# Designing a minibinder against the MqsR toxin

The site on this bacterial MqsR family toxin, part of a type II toxin-antitoxin system, posed a problem of mixed chemistry. Hydrophobic side chains lay beside lysines and hydroxyl groups, so a binder had to cover greasy surface while satisfying polar neighbors. All structures and binding effects described here were computed, and none was measured.

Target sequence: MGATYDLGLIKSLVAQNRYLITKSAMQTALEIGFDDVDIIECIVEELAESHFYKTMPAIMAKAVGLWQDVYRIYFRSQHVYLKLQINAQTKAVIISFKEDTSLH

Starting minibinder, 93 residues: DEPLNPLLVIDYETQLENLFEEAERDPKGIGRLVAKFRIMLDRLGGDREAARQALRRFEAAGAREDLAAARRTHEEYLLAYIRAKLAKERARQ

The predicted pose of the binder on its target:
């Protein structure tokens, strides 16, 4: 199954500074040694369609159709779990950027 | 009465999911999970009686380490909250 959101569009939006990183995503990224510049680099330069894992049927998806695409990628010696979407204002939203513990 | 803020809701949903995962690995995390749920209820500003009932159920589930029941309570509350906000927005139009 493919991603809900076109990854090429997500990369373009992020490169144009049309993105939001949630408070929780920034916090968990910092816990594993990454700042916002690292998050941007991971998405724009390293993330590929082959890293797509699944689309989450989260509560917001059930209520208003805001689906969440999950990617899993090995980035700078860390196994990373990312959740991404494109919101109604056509901005990329980084919902999660955290250690991917599902590989253990 | 404030309109639905999807980013705020998504971020709390994510924060609670992370804390659920921590508590599932280590029950010492239940305290942080319950504290975050209370904060979410306060910040979302939903129906006070519904929030009080959800908090009581969540705390009781946490006290008996029943994370499945706590998760159900959280999901049921949040979905009802979102639907109530959307219904009010439609009625105002």
């Amino acid at each position: 199954m493919g991603a809900t959101y076109d990854l090429g569009l997500i990369k373009s939006l992020v490169a144009q500074n049309r993105y939001l990183i949630t408070k929780s995503a920034m916090q968990t990224a910092l816990e594993i040694g990454f700042d916002d510049v690292d998050i941007i680099e991971c998405i724009v330069e390293e993330l590929a369609e082959s890293h797509f894992y699944k689309t989450m049927p989260a509560i917001m998806a059930k209520a208003v159709g805001l689906w969440q695409d999950v990617y899993r990628i090995y980035f700078r010696s860390q196994h990373v779990y990312l959740k991404l979407q494109i919101n109604a204002q056509t901005k990329a939203v980084i919902i999660s950027f955290k250690e991917d513990t599902s590989l253990h | 009465d404030e309109p639905l803020n999807p980013l705020l809701v998504i971020d709390y949903e994510t924060q609670l999911e992370n804390l659920f995962e921590e508590a599932e690995r280590d029950p010492k995390g239940i305290g942080r999970l319950v504290a975050k749920f209370r904060i979410m209820l306060d910040r979302l500003g939903g129906d006070r009686e519904a929030a009080r009932q959800a908090l009581r159920r969540f705390e009781a589930a946490g006290a008996r380490e029943d994370l499945a029941a706590a998760r159900r309570t959280h999901e049921e509350y949040l979905l009802a909250y979102i639907r109530a906000k959307l219904a009010k927005e439609r009625a105002r139009q």

The binder faced the target with helices 1 and 4. Each round mutated the current lead, the best design up to that point, and was judged against it.

## Helix 1 across the target's strands

Round 1 paired I10F with L79F, at a large predicted loss. Binder Ile10 had packed against target Met60 and Ile95, and binder Leu79 against target Ile59. With both replaced, no reliable complex emerged. The rings may have been too bulky, though either could have been responsible.

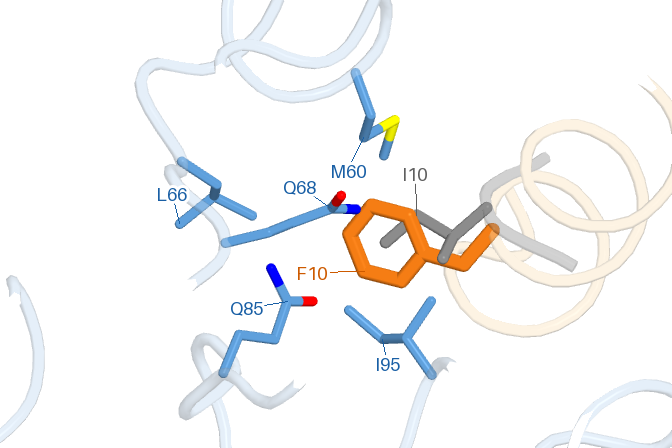
I10F near target Met60 and Ile95, with the old side chain gray, the new one orange and target residues blue. These views use one predicted model apiece and draw its polar contacts as dashes; the text goes by what most predictions agree on, which may be fewer bonds.

Round 2 made T14E alone and produced a predicted gain. Binder Thr14 had simply rested on target Ile95. Glutamate kept that contact, formed salt bridges with target Lys83 and Lys98, and hydrogen-bonded to Ser96. Placing a negative charge between the lysines probably outweighed the hydrogen bond lost between binder Asp11 and target Thr22. This variant became the current lead.

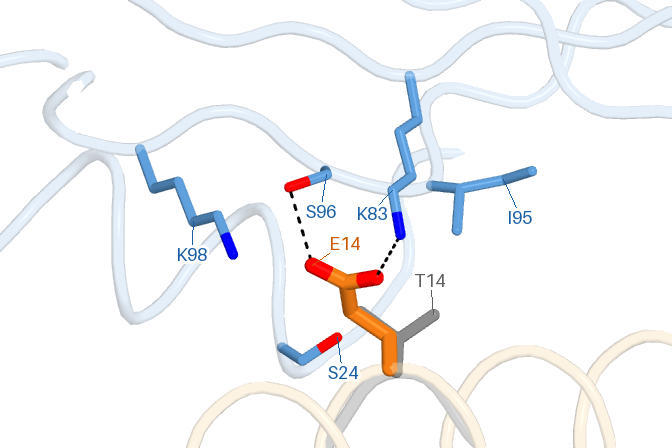
T14E among target Lys83, Ile95, Ser96 and Lys98.

In round 3, N18D and L86K together gave a large predicted loss. At binder position 18, a hydrogen bond to target Lys98 became a salt bridge. Binder Leu86 had only grazed target Ala63 and Val64, and its replacement packed on Val64. These contacts did not explain the loss, although a charge beside that valine may have been costly.

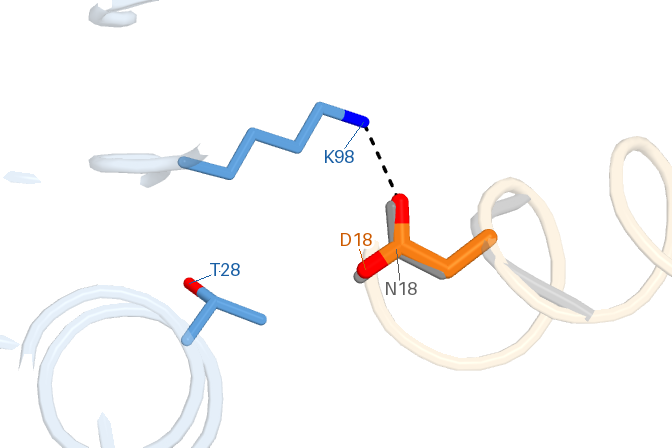
N18D beside target Thr28 and Lys98.

## The start of helix 1 and the Met60 patch

Round 4 tested L7F, with essentially no predicted change. Binder Leu7 had lightly brushed target Leu20, Thr22 and Val93, whereas phenylalanine packed against these and Ile21. The fuller contact brought no evident benefit, and the mutation was not kept.

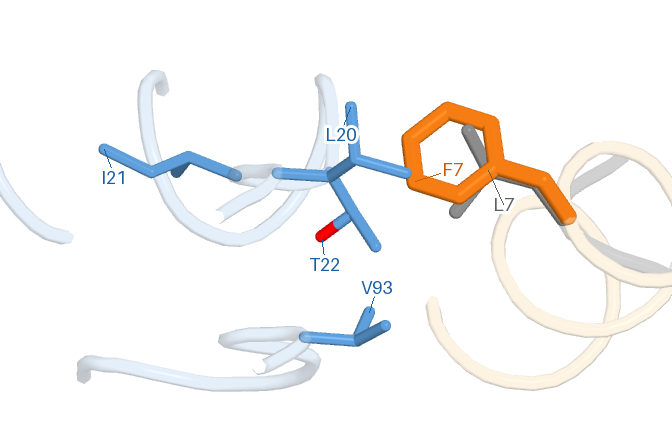
L7F against target Leu20, Ile21, Thr22 and Val93.

P6E, G29K and H74F, combined in round 5, left predicted binding about level. Binder position 6 stayed at the fringe of target Met60, position 29 had no lasting target contact, and Phe74 lay on target Ile59 as histidine had. The current lead was retained.

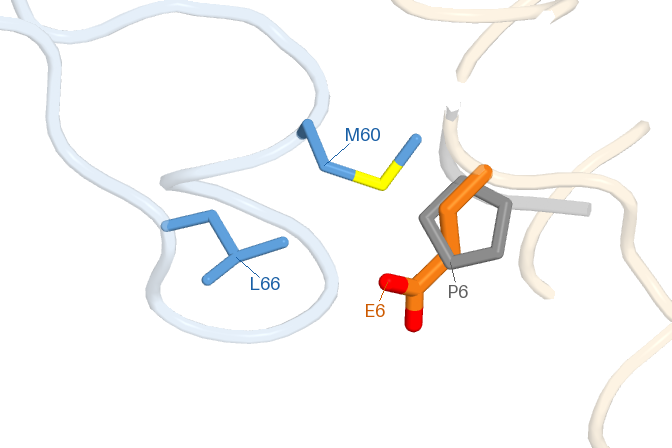
P6E near target Met60 and Leu66.

A single mutation, I82N, brought a large predicted loss in round 6. Asparagine still sat against target Met60 and Ala63, but offered a polar amide to hydrophobic partners. Nearby, binder Ile10 lost target Met60, and binder Leu79 lost target Ile59 and Ala63. Isoleucine had probably helped hold this whole cluster together.

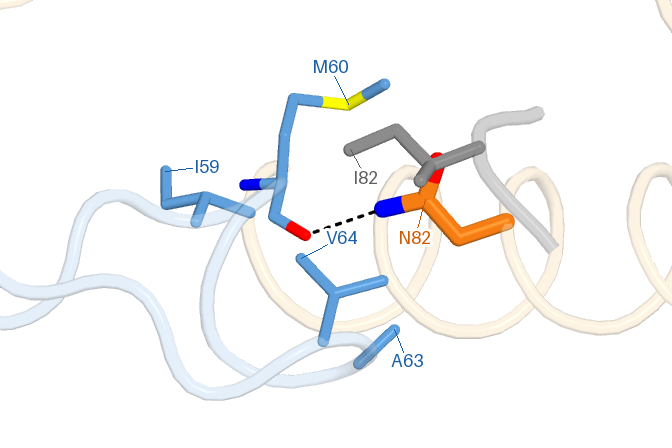
I82N beside target Ile59, Met60, Ala63 and Val64.

## Around target Thr22 and Ser24

Round 7 introduced E14D and H74K, and the result was a large predicted gain. The shorter acid at binder position 14 gave up the salt bridge to target Lys98, kept Lys83, Ile95 and Ser96, and added a hydrogen bond to Ser24. Binder Asn18 also bonded to that serine, while binder Lys74 left target Ile59 and found no stable partner. Aspartate may have seated the helix more snugly, but neither mutation was tested alone. Both entered the current lead.

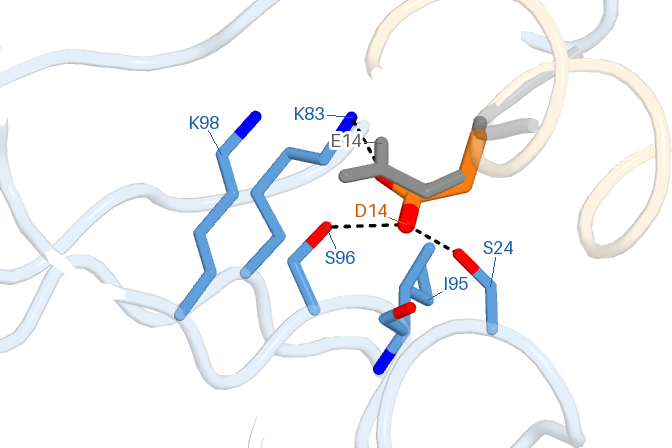
E14D among target Ser24, Lys83, Ile95, Ser96 and Lys98.

Round 8 combined L7E, D11S and K36R for a large predicted loss, with no dependable binding mode. Binder Asp11 had hydrogen-bonded to the backbone of target Lys23 and Ser24, which a short, neutral serine might do poorly. Binder Glu7 would also have brought charge near target Leu20 and Val93. Binder Lys36 had made no regular target contact.

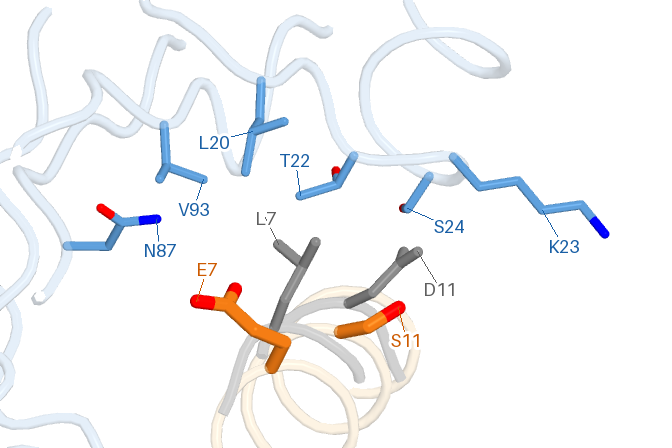
D11S and L7E near target Leu20, Thr22, Lys23, Ser24 and Val93.

In round 9, L7F with E65R and L78M yielded a predicted gain. Binder Phe7 again covered target Leu20, Ile21, Thr22 and Val93. Binder Met78 packed on target Ile59 as leucine had, and binder position 65, in a loop, stayed clear of the target. Because L7F alone had been neutral in an earlier background, the ring could not be given the credit. All three mutations were carried forward.

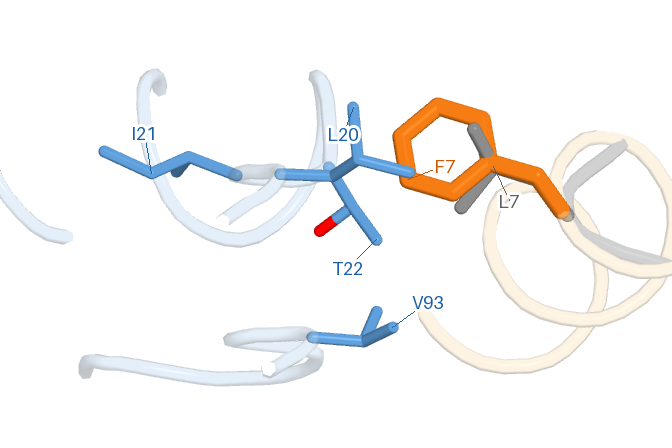
L7F beside target Leu20, Ile21, Thr22 and Val93.

A combination of F7H, D11I and E75W led to a large predicted loss in round 10, and the binder could not be placed reliably. The mutations made the ring at binder position 7 more polar and removed both Asp11's ability to bond to the target backbone and Glu75's salt bridge partner for target Lys62. Their separate costs were unknown.

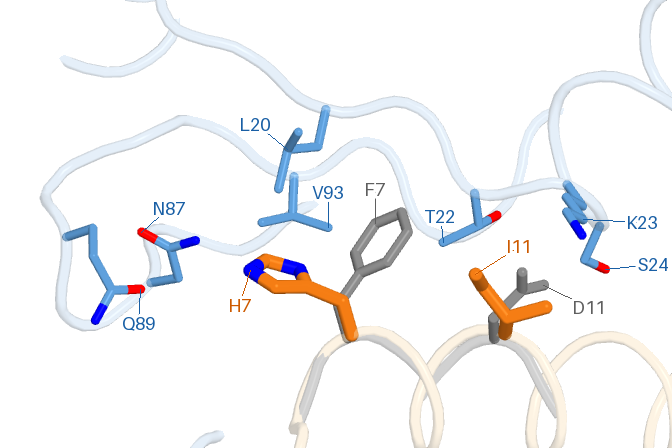
F7H and D11I near target Leu20, Thr22, Lys23, Ser24 and Val93, with the variant laid onto the earlier design's pose.

Round 11 shortened two binder side chains through Q15T and E75D, causing a large predicted loss. Gln15 had packed on target Ser24, which threonine hardly reached. Asp75 lay against target Ile59 instead of pairing with Lys62 as glutamate had. Reach may have mattered at either position.

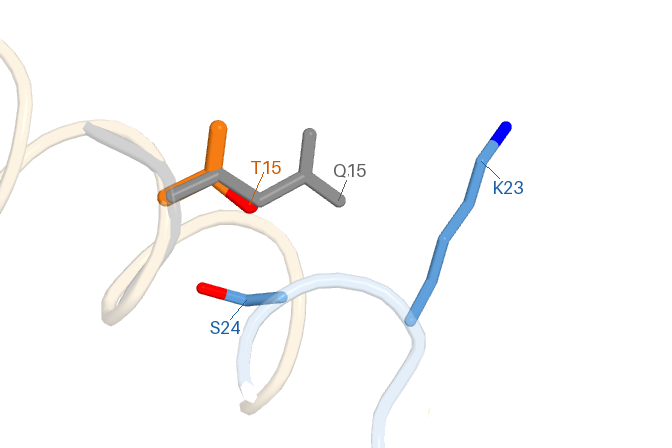
Q15T beside target Lys23 and Ser24.

## The Ile59 and Met60 patch and its neighbors

V9L and L79K gave a predicted loss in round 12. Binder position 9 still packed on target Met60, but Lys79 abandoned the contacts that leucine had made with target Ile59 and Ala63. Binder Ile10 also lost target Met60, and binder Ile82 lost target Ala63. The lysine may have preferred solvent, or the larger Leu9 may have crowded its neighbors.

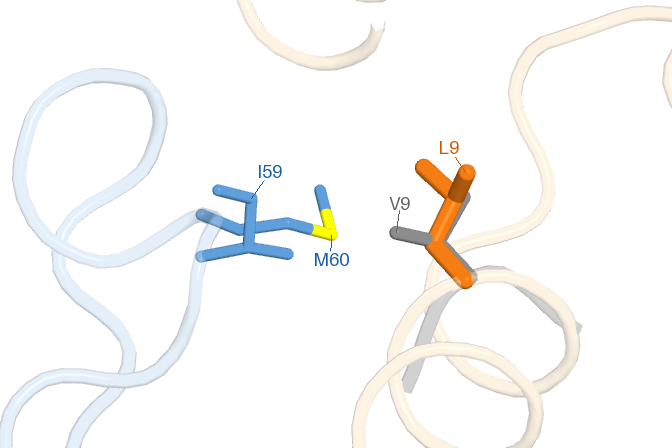
V9L next to target Ile59 and Met60.

Round 13 made only D11F, at a large predicted loss and with no trustworthy complex. Binder Asp11 had packed on target Thr22 and Lys23 and bonded to the backbone of Lys23 and Ser24, at the start of a target helix. Exposed backbone amides at such places generally suit a small acid. Phenylalanine could not accept those bonds and may also have been too large.

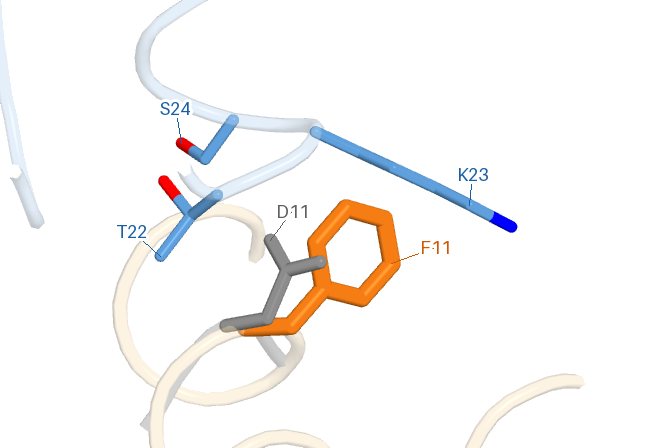
D11F by target Thr22, Lys23 and Ser24, with the variant laid onto the earlier design's pose.

For round 14 the mutations were D11Y, E13I and M78I, and the predicted loss was large. No convincing arrangement was found. Besides losing Asp11, the binder lost Glu13, which had hydrogen-bonded to the backbone of target Ile59, and Met78, which had packed on that residue. The result resembled D11F but did not isolate the tyrosine.

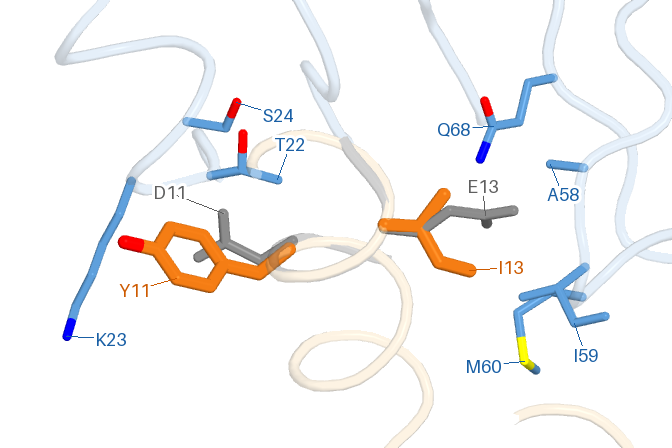
E13I and D11Y near target Thr22, Ser24, Ile59 and Met60, with the variant laid onto the earlier design's pose.

Round 15 brought together I10E, N18E and L86Q, giving a large predicted loss and an uncertain placement. A charge at binder position 10, where isoleucine had met target Met60 and Ile95, was a plausible cause. However, binder Asn18 had bonded to target Ser24 and Lys98 and could also have been missed. Binder Leu86 had only skimmed target Val64.

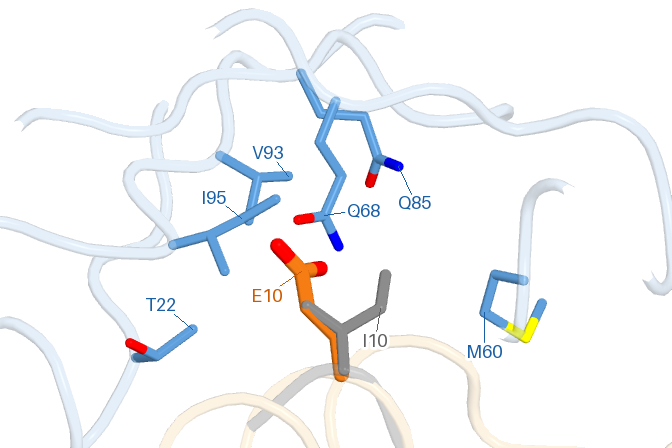
I10E near target Met60, Val93 and Ile95, with the variant laid onto the earlier design's pose.

I82F, alone in round 16, resulted in a large predicted loss. Binder Ile82 had touched target Ile59, Met60 and Ala63, but the ring kept only Met60, which binder Pro6 and Ile10 no longer contacted. Taken with I82N, this suggested that the position needed the right shape as well as hydrophobicity.

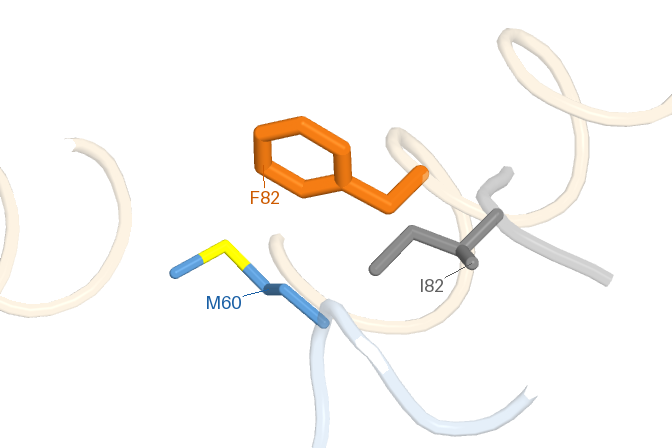
I82F against target Met60, with the old binder laid onto the new pose.

## Target Lys83 and Lys98

Round 17 coupled F7V with D14N and showed a large predicted loss. Binder Val7 retained only a faint contact with target Leu20. Binder Asn14 still hydrogen-bonded to target Ser24, but its link to Lys83 became a neutral hydrogen bond and the bond to Ser96 disappeared. Lost packing, lost charge or both could have been responsible.

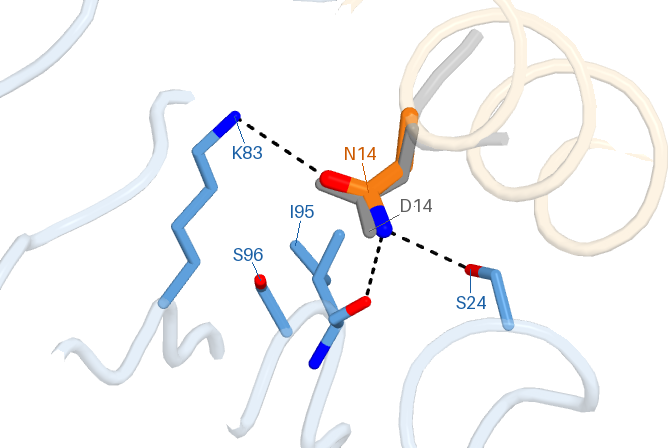
D14N among target Ser24, Lys83, Ile95 and Ser96.

With D14E and I82V, round 18 came out as a large predicted loss. Binder Glu14 regained the salt bridge to target Lys98, but neither it nor binder Asn18 hydrogen-bonded to target Ser24. The smaller Val82 no longer reached target Ile59. This agreed with a preference for aspartate at position 14, without proving it.

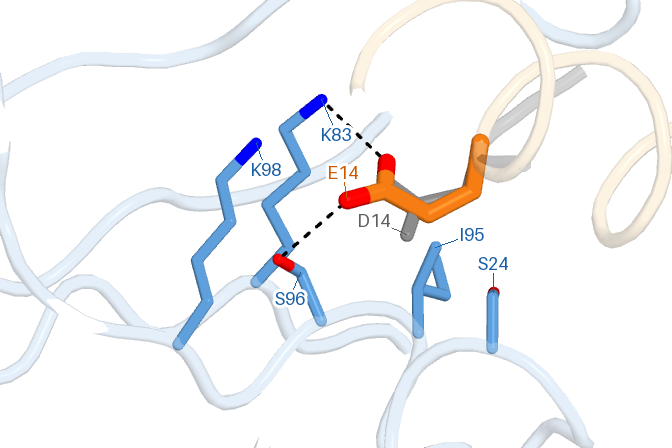
D14E among target Ser24, Lys83, Ile95, Ser96 and Lys98.

Round 19 joined E21Y and M78Q, a large predicted loss that left the binding mode unresolved. Tyrosine could not replace the salt bridge from binder Glu21 to target Lys98, and glutamine put a polar group where binder Met78 had met target Ile59. Either might have undermined the interface.

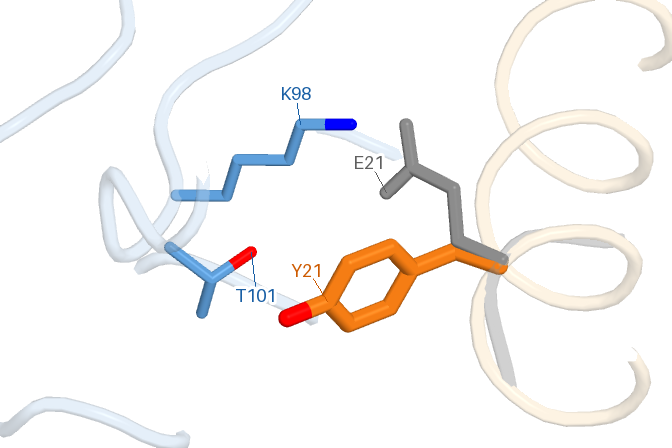
E21Y near target Lys98 and Thr101, with the variant laid onto the earlier design's pose.

## What the site favors

The best design was the one from round 9, carrying L7F, T14D, E65R, H74K and L78M relative to the start. It represented a large predicted gain overall, with a confidently modelled interface.

Final sequence: DEPLNPFLVIDYEDQLENLFEEAERDPKGIGRLVAKFRIMLDRLGGDREAARQALRRFEAAGARRDLAAARRTKEEYMLAYIRAKLAKERARQ

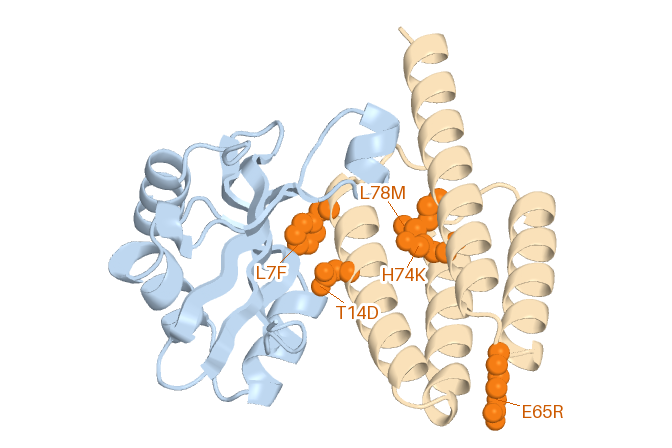
The final complex, with the target pale blue, the binder pale orange and side chains that differ from the start as orange spheres.

The predictions favored small acids on helix 1. Binder Asp11 bonded to the backbone of target Lys23 and Ser24, and every variant replacing it lost a reliable pose. At binder position 14, an acid facing target Lys83 and Ser96 did better than threonine, and the best design used aspartate, which also bonded to Ser24. Binder Glu13, Gln15, Asn18, Glu21 and Glu75 supplied the surrounding polar rim, though none was tested alone.

Over target Ile59, Met60, Ala63 and Ile95, the predictions favored medium-sized nonpolar side chains: binder Ile10, Met78, Leu79 and, most clearly, Ile82. Binder Phe7 covered target Leu20 and Val93, with no demonstrated benefit of its own. The predictions argued against a ring at binder position 11 or 82 and an amide at 82, and more tentatively against charges at 10 or 79. Extra packing or an added salt bridge did not by itself guarantee a predicted gain.